The starting design is a nanobody of 122 residues, modelled against a VRR-NUC domain-containing protein from Arthrobacter agilis.

The target reads: MTRFPVLTAAEHRLKMCNAWSEQQLQDKVVQLAEELGWMTFHVYDSRRSNPGWPDLVLVHPVCRRLIIWELKSKNGRATPAQLTWLTALRNLGLNVGIKKPEDWASESIQRELAARADSTIEGTPSA

The starting nanobody reads: QVQLQESGGGLVQAGGSLRLSCAASGNFDSINYSGWYRQAPGKERELVAGIFRSGFTLYADSVKGRFTISRDNAKNTVYLQMNSLKPEDTAVYYCAVIPKLRGGGYPGGYYWGQGTQVTVSS

Folding the sequences together gives this model.
Amino acid sequence: MTRFPVLTAAEHRLKMCNAWSEQQLQDKVVQLAEELGWMTFHVYDSRRSNPGWPDLVLVHPVCRRLIIWELKSKNGRATPAQLTWLTALRNLGLNVGIKKPEDWASESIQRELAARADSTIEGTPSA
Amino acid sequence: QVQLQESGGGLVQAGGSLRLSCAASGNFDSINYSGWYRQAPGKERELVAGIFRSGFTLYADSVKGRFTISRDNAKNTVYLQMNSLKPEDTAVYYCAVIPKLRGGGYPGGYYWGQGTQVTVSS
Repeated sequence: MTRFPVLTAAEHRLKMCNAWSEQQLQDKVVQLAEELGWMTFHVYDSRRSNPGWPDLVLVHPVCRRLIIWELKSKNGRATPAQLTWLTALRNLGLNVGIKKPEDWASESIQRELAARADSTIEGTPSA
Repeated sequence: QVQLQESGGGLVQAGGSLRLSCAASGNFDSINYSGWYRQAPGKERELVAGIFRSGFTLYADSVKGRFTISRDNAKNTVYLQMNSLKPEDTAVYYCAVIPKLRGGGYPGGYYWGQGTQVTVSS
């Protein structure tokens, strides 16, 4: 009769994140990225633009990093136009990809946003 | 401008503990993010742990369950409690902060401490 055994914290987090809409995932990613100093650009209305451009562009000017992500809900899929753009951008050597709620639940998104900060030290007095 | 004072590194036997501290001072409104990073010889600097203004904490998989990041907002100080230390934890540990600077503008970059050596002997 029991259909739901007791979940670990990680399993519970995944279940909760997997219920998120694409917009909810985007809001989480944008908020965290801005706390880490990323400039963010996200498309609200693509009807007047070429189809398939990825939803989210992240620029960290101090660390000199650029990330371009297509965000999807758990069951969302990239369209052929989106895959064309992602492939072209990846072939240029850019950090691009598709991110889903599971990537937030595992904390891989958060780690990537906070990963290696090789920025210049600021505020240190020099001679 | 933001200055960081790190302390707490040293030599310890495997299985031991150390606590790192990093106090921030200078001209800033608040700290949006504080983190500990480490760099072993011949390797790139890697994230160890981070704590956000909201209180959210983030850990590298290799240190989960052994290390704990915390902070004291009144002292603008972040801590890393390192338990069950292993020889592979040997590295220079760097404190990093992202402040919200007074005066606005773009978000500030990372400010780094000078680093403190942690050496774990087998």

Every structure here is computed, and every verdict on binding is a prediction from a modelled interface, not a measurement. Residues are numbered sequentially along each chain, not by an antibody scheme.

The binder's Tyr33, Phe52 and Ile98 gather around Leu36 on a target helix, while its Phe56 and Leu58 lie against a second stretch around target Gln110. Its CDR3 loop reaches target Gly37, Met39 and His60, and its framework residues Glu44, Asp61 and Lys64 form salt bridges with target Arg116, Arg111 and Glu107, respectively. Each variant is built on the best design so far, the incumbent.

Suppose the incumbent acquires L58W: which way does binding move? Sharply downward, the prediction says. The binder's Leu58, in CDR2, rests against target Glu107, Gln110 and Arg111. Tryptophan may be too bulky there, though the variant yields no reliable pose to check.

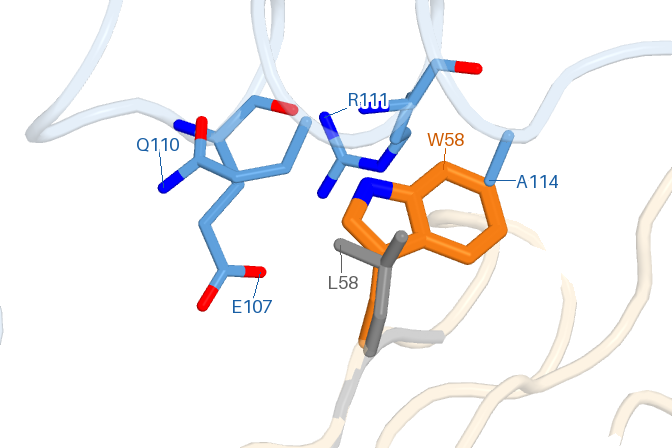
L58W is overlaid on the earlier pose, with the old side chain gray, the new one orange, and target Glu107, Gln110 and Arg111 blue. The close-ups each come from a single predicted structure, whose polar contacts are dashed; some don't hold up in repeat predictions, and the text doesn't count them.

Is the nanobody a worse binder after F52M? Yes, it is predicted to bind worse. Its Phe52, also in CDR2, covers target Leu32, Glu35 and Leu36. Methionine's placement is uncertain, but a flexible chain may cover that helix less well than a flat ring.

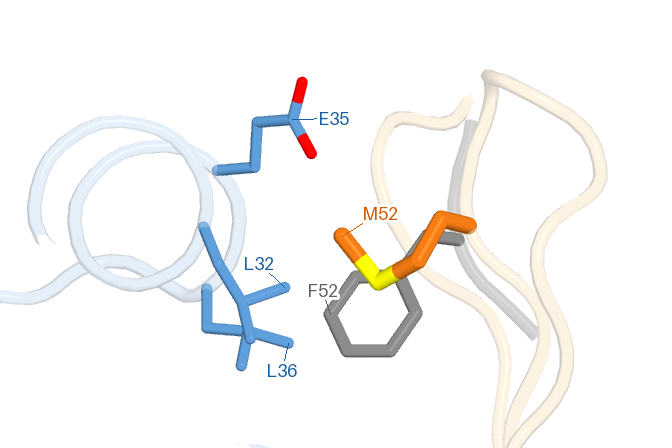
F52M is shown beside target Leu32, Glu35 and Leu36.

Does the I98L variant enhance binding? No, it reduces predicted binding. The binder's Ile98, in CDR3, touches target Leu36, and the variant cannot be placed with confidence. Leucine is the same size but branches farther from the backbone, so shape probably matters.

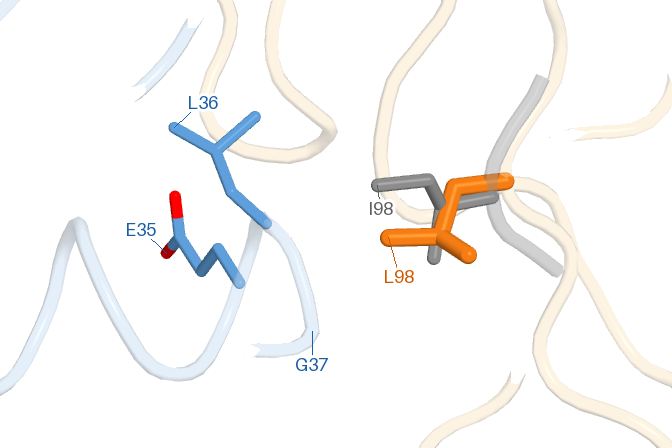
I98L appears with target Glu35, Leu36 and Gly37.

Where would binding go with Y110L+Y111F? Far downward, by the computation. In CDR3, Tyr110 lies against target His60, Cys63 and Ala117, whereas its neighbour Tyr111 has no lasting target contact. With two edits and no dependable pose, this variant alone cannot assign blame.

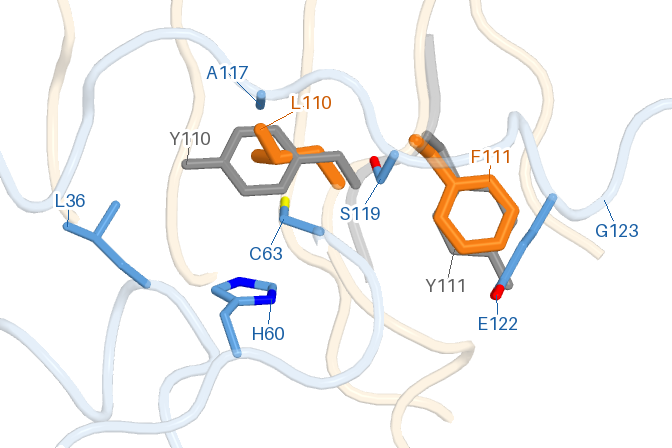
Y110L+Y111F is overlaid on the earlier pose near target His60, Cys63 and Ala117.

Is the binder worse after Y110L alone? Yes, it is expected to bind far worse, and again no pose is trustworthy. This edit thus suffices for a large loss, perhaps because leucine lacks the reach and flat face that tyrosine offers target His60 and Cys63.

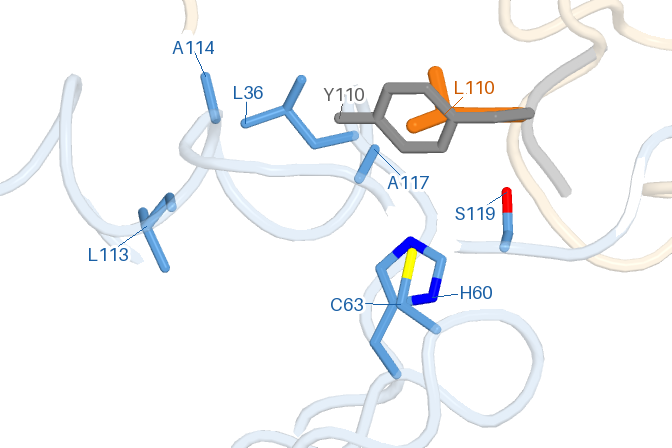
Y110L is superimposed on the earlier pose beside target His60, Cys63 and Ala117.

Does Y33I+F52H strengthen binding? No, it greatly weakens modelled binding and leaves the pose unresolved. The binder's Tyr33, in CDR1, and Phe52 both touch target Leu36. Removing one ring and making the other smaller and more polar plausibly erodes that hydrophobic cluster, though neither edit is isolated.

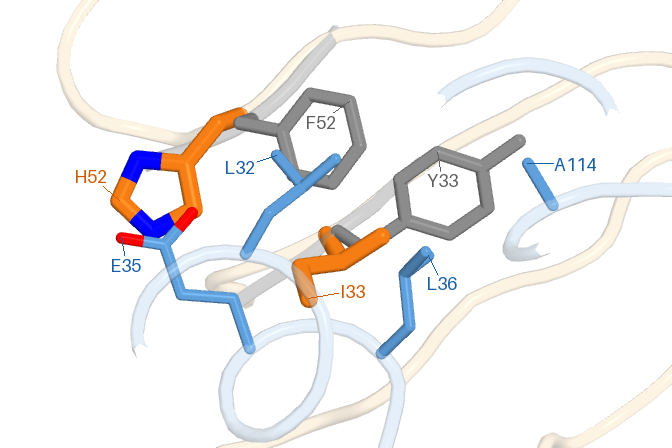
Y33I+F52H is overlaid on the earlier pose with target Leu32, Glu35 and Leu36.

If the incumbent takes on F56G, which way does binding go? Downward, in the prediction. Phe56, in CDR2, spans target Leu32 and Gln110. Glycine removes the side chain and may loosen the loop, but the variant's pose is too uncertain to separate those effects.

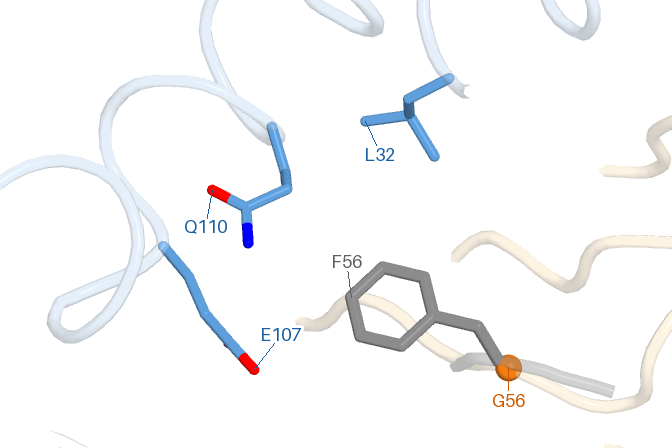
F56G is set on the earlier pose beside target Leu32, Glu107 and Gln110.

Does F52L leave a worse binder than the incumbent? Yes, predicted binding falls, and no convincing pose emerges. Leucine, like methionine, is hydrophobic, so oiliness alone seems not to replace the ring against target Leu32, Glu35 and Leu36.

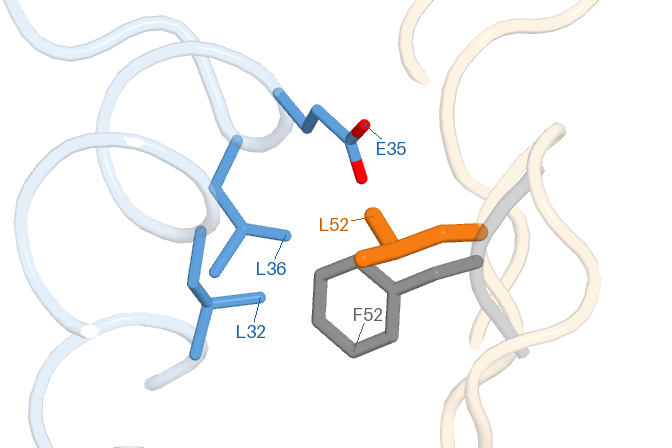
F52L is shown with target Leu32, Glu35 and Leu36.

Does Y111G enhance binding? No, it is predicted to reduce it severely. The binder's Tyr111 has no steady partner on the target and the variant has no reliable pose, so contacts do not explain this. The ring may support the shape of CDR3.

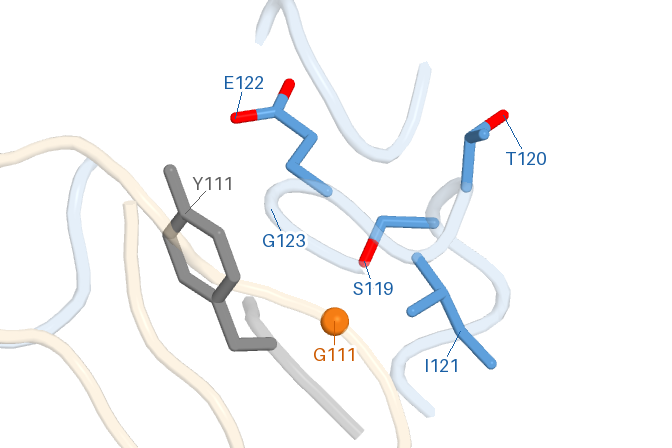
Y111G is overlaid on the earlier pose near target Ser119 through Gly123.

Which direction would binding take with F52Y? Steeply downward, by the model. The edit adds only a hydroxyl to the ring lying on target Leu32, Glu35 and Leu36. That group might be crowded or buried without a partner, though no firm pose confirms either.

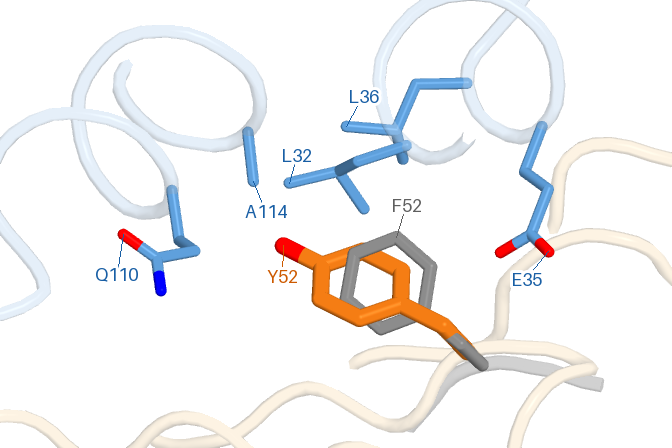
F52Y appears among target Leu32, Glu35, Leu36 and Gln110.

Is the binder worse after Y110W? No, it is predicted to bind better, and this variant becomes the incumbent. Where tyrosine touches target His60, Cys63 and Ala117, tryptophan lies against His60 and Arg116 and hydrogen-bonds to His60. The binder's Tyr37 also gains contact with target Arg116. Given the loss with leucine, a broad ring that can donate a hydrogen bond seems to suit this site.

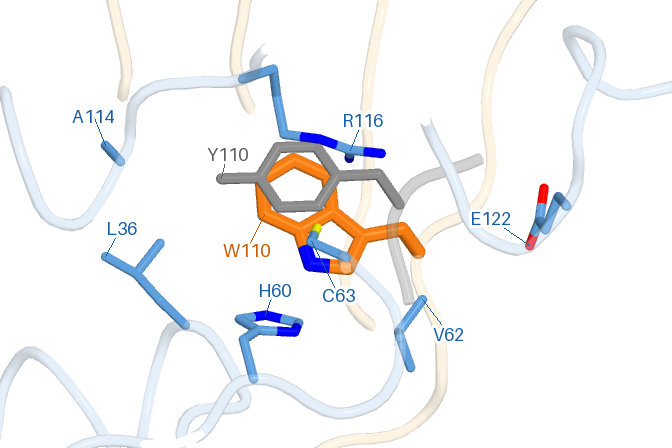
Y110W is shown with target His60, Cys63 and Arg116.

Does F56H improve binding? No, predicted binding is about the same, and the incumbent keeps Phe56. Histidine gives up the packing on target Leu32 and Gln110 and only grazes Glu107. Since glycine fares worse, having a ring here may matter more than its exact contacts.

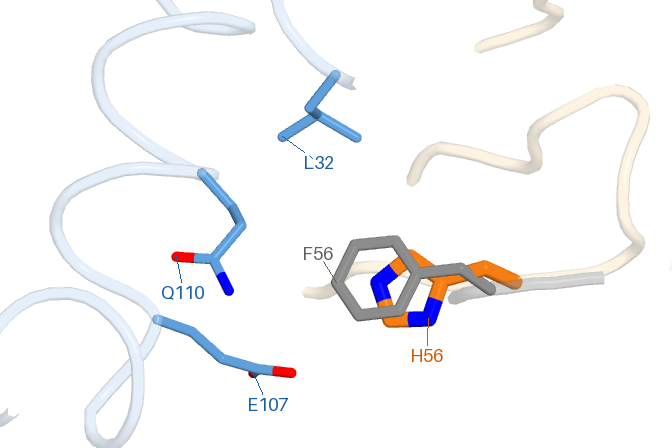
F56H appears beside target Leu32, Glu107 and Gln110.

Suppose the incumbent acquires I98V: where does binding move? Upward, the prediction says, and the edit is carried forward. Isoleucine presses on target Leu36, whereas valine merely brushes Glu35 and Leu36. Meanwhile the binder's Asn32 gains contact with target Glu35, and its Trp110 trades target Arg116 for Leu36. Unlike leucine, valine keeps the branch next to the backbone, and its smaller size may let neighbours settle closer.

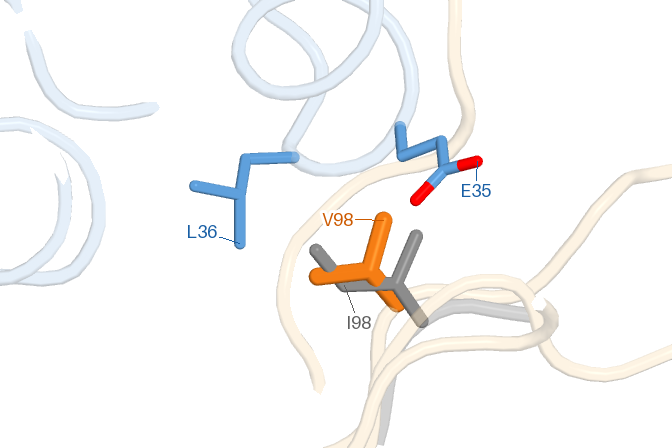
I98V is shown next to target Glu35 and Leu36.

Is the nanobody a worse binder after L58H? Yes, it is expected to bind far worse. In the incumbent, Leu58 rests on target Glu107 and Gln110. Histidine cannot be placed reliably, but a polar ring may fit poorly against the carbon portions of those side chains.

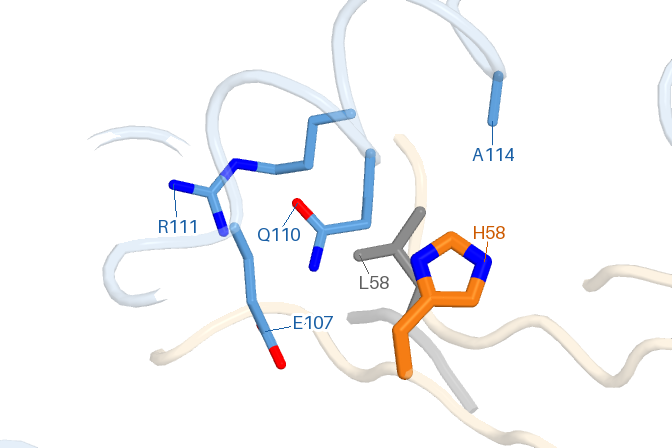
L58H appears with target Glu107, Gln110 and Arg111.

Does L58R enhance binding? No, it sharply reduces computed binding. Arginine could in principle pair with target Glu107, which leucine touches, but target Arg111 is also near, and no settled pose results. Taken with tryptophan and histidine, this suggests a site for a compact, nonpolar side chain.

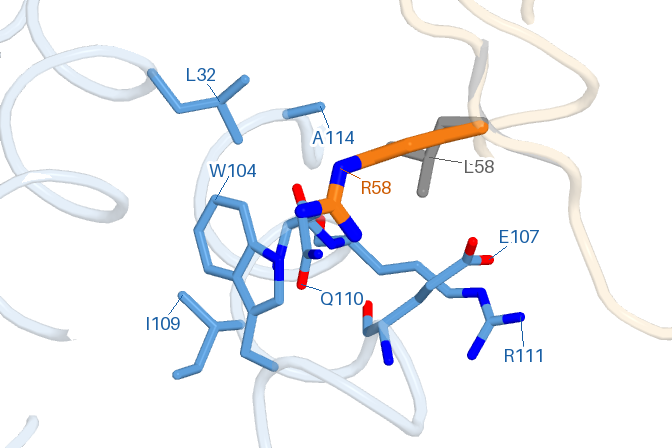
L58R is overlaid on the earlier pose among target Glu107, Gln110 and Arg111.

Which way would binding move with N32G+G108A? Upward, by the model, and both edits are kept. In CDR1, Asn32 leans on target Glu35, which Gly32 only skims, while the binder's Tyr33 and Arg53 gain backbone hydrogen bonds to that glutamate and Arg53 also packs against it. In CDR3, Gly108 has no steady contact, whereas Ala108 lightly touches target Gly37 and Val62. Removing asparagine may let the glutamate reach the backbone, but neither edit can be credited alone.

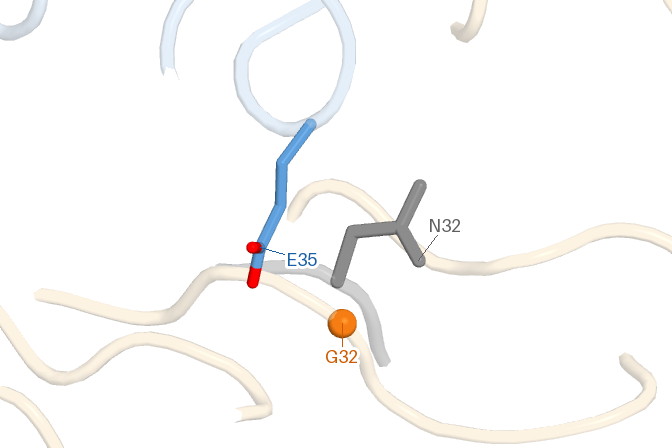
The N32G edit is shown beside target Glu35.

The best design overall carries N32G+I98V+G108A+Y110W and is predicted to bind far better than the start, with moderate confidence in its modelled interface.

Its sequence reads: QVQLQESGGGLVQAGGSLRLSCAASGNFDSIGYSGWYRQAPGKERELVAGIFRSGFTLYADSVKGRFTISRDNAKNTVYLQMNSLKPEDTAVYYCAVVPKLRGGGYPAGWYWGQGTQVTVSS

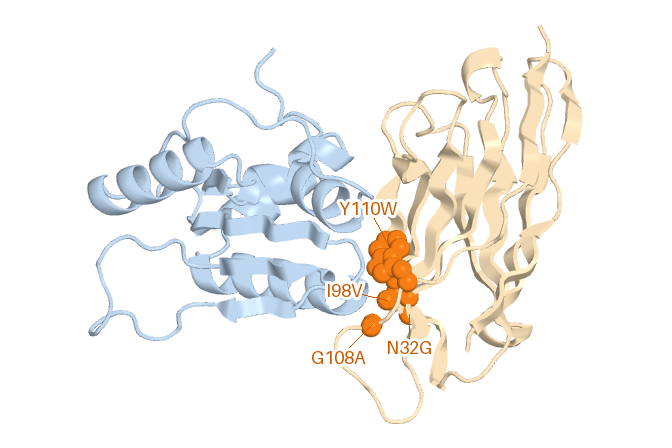
The whole final complex shows the target in pale blue, the binder in pale orange, and side chains that differ from the start as orange spheres.

What, then, does this target want? Against its Leu32, Glu35 and Leu36, the predictions favor a binder with phenylalanine at 52, a small branched valine at 98, and backbone available to hydrogen-bond with the glutamate, as seen with Gly32 and Ala108 together. At binder position 110 they favor tryptophan, which in the final model hydrogen-bonds to target His60 and the backbone of Leu36. Near target Gln110 they favor leucine at 58 and a ring at 56, with the binder's Asp61 and Lys64 salt bridges persisting alongside.

The predictions disfavor a hydroxyl or a nonaromatic side chain at binder position 52, bulky or polar replacements at 58, and leucine at 98 or 110. They also disfavor glycine at 56 or 111, even though the binder's Tyr111 makes no steady contact with the target.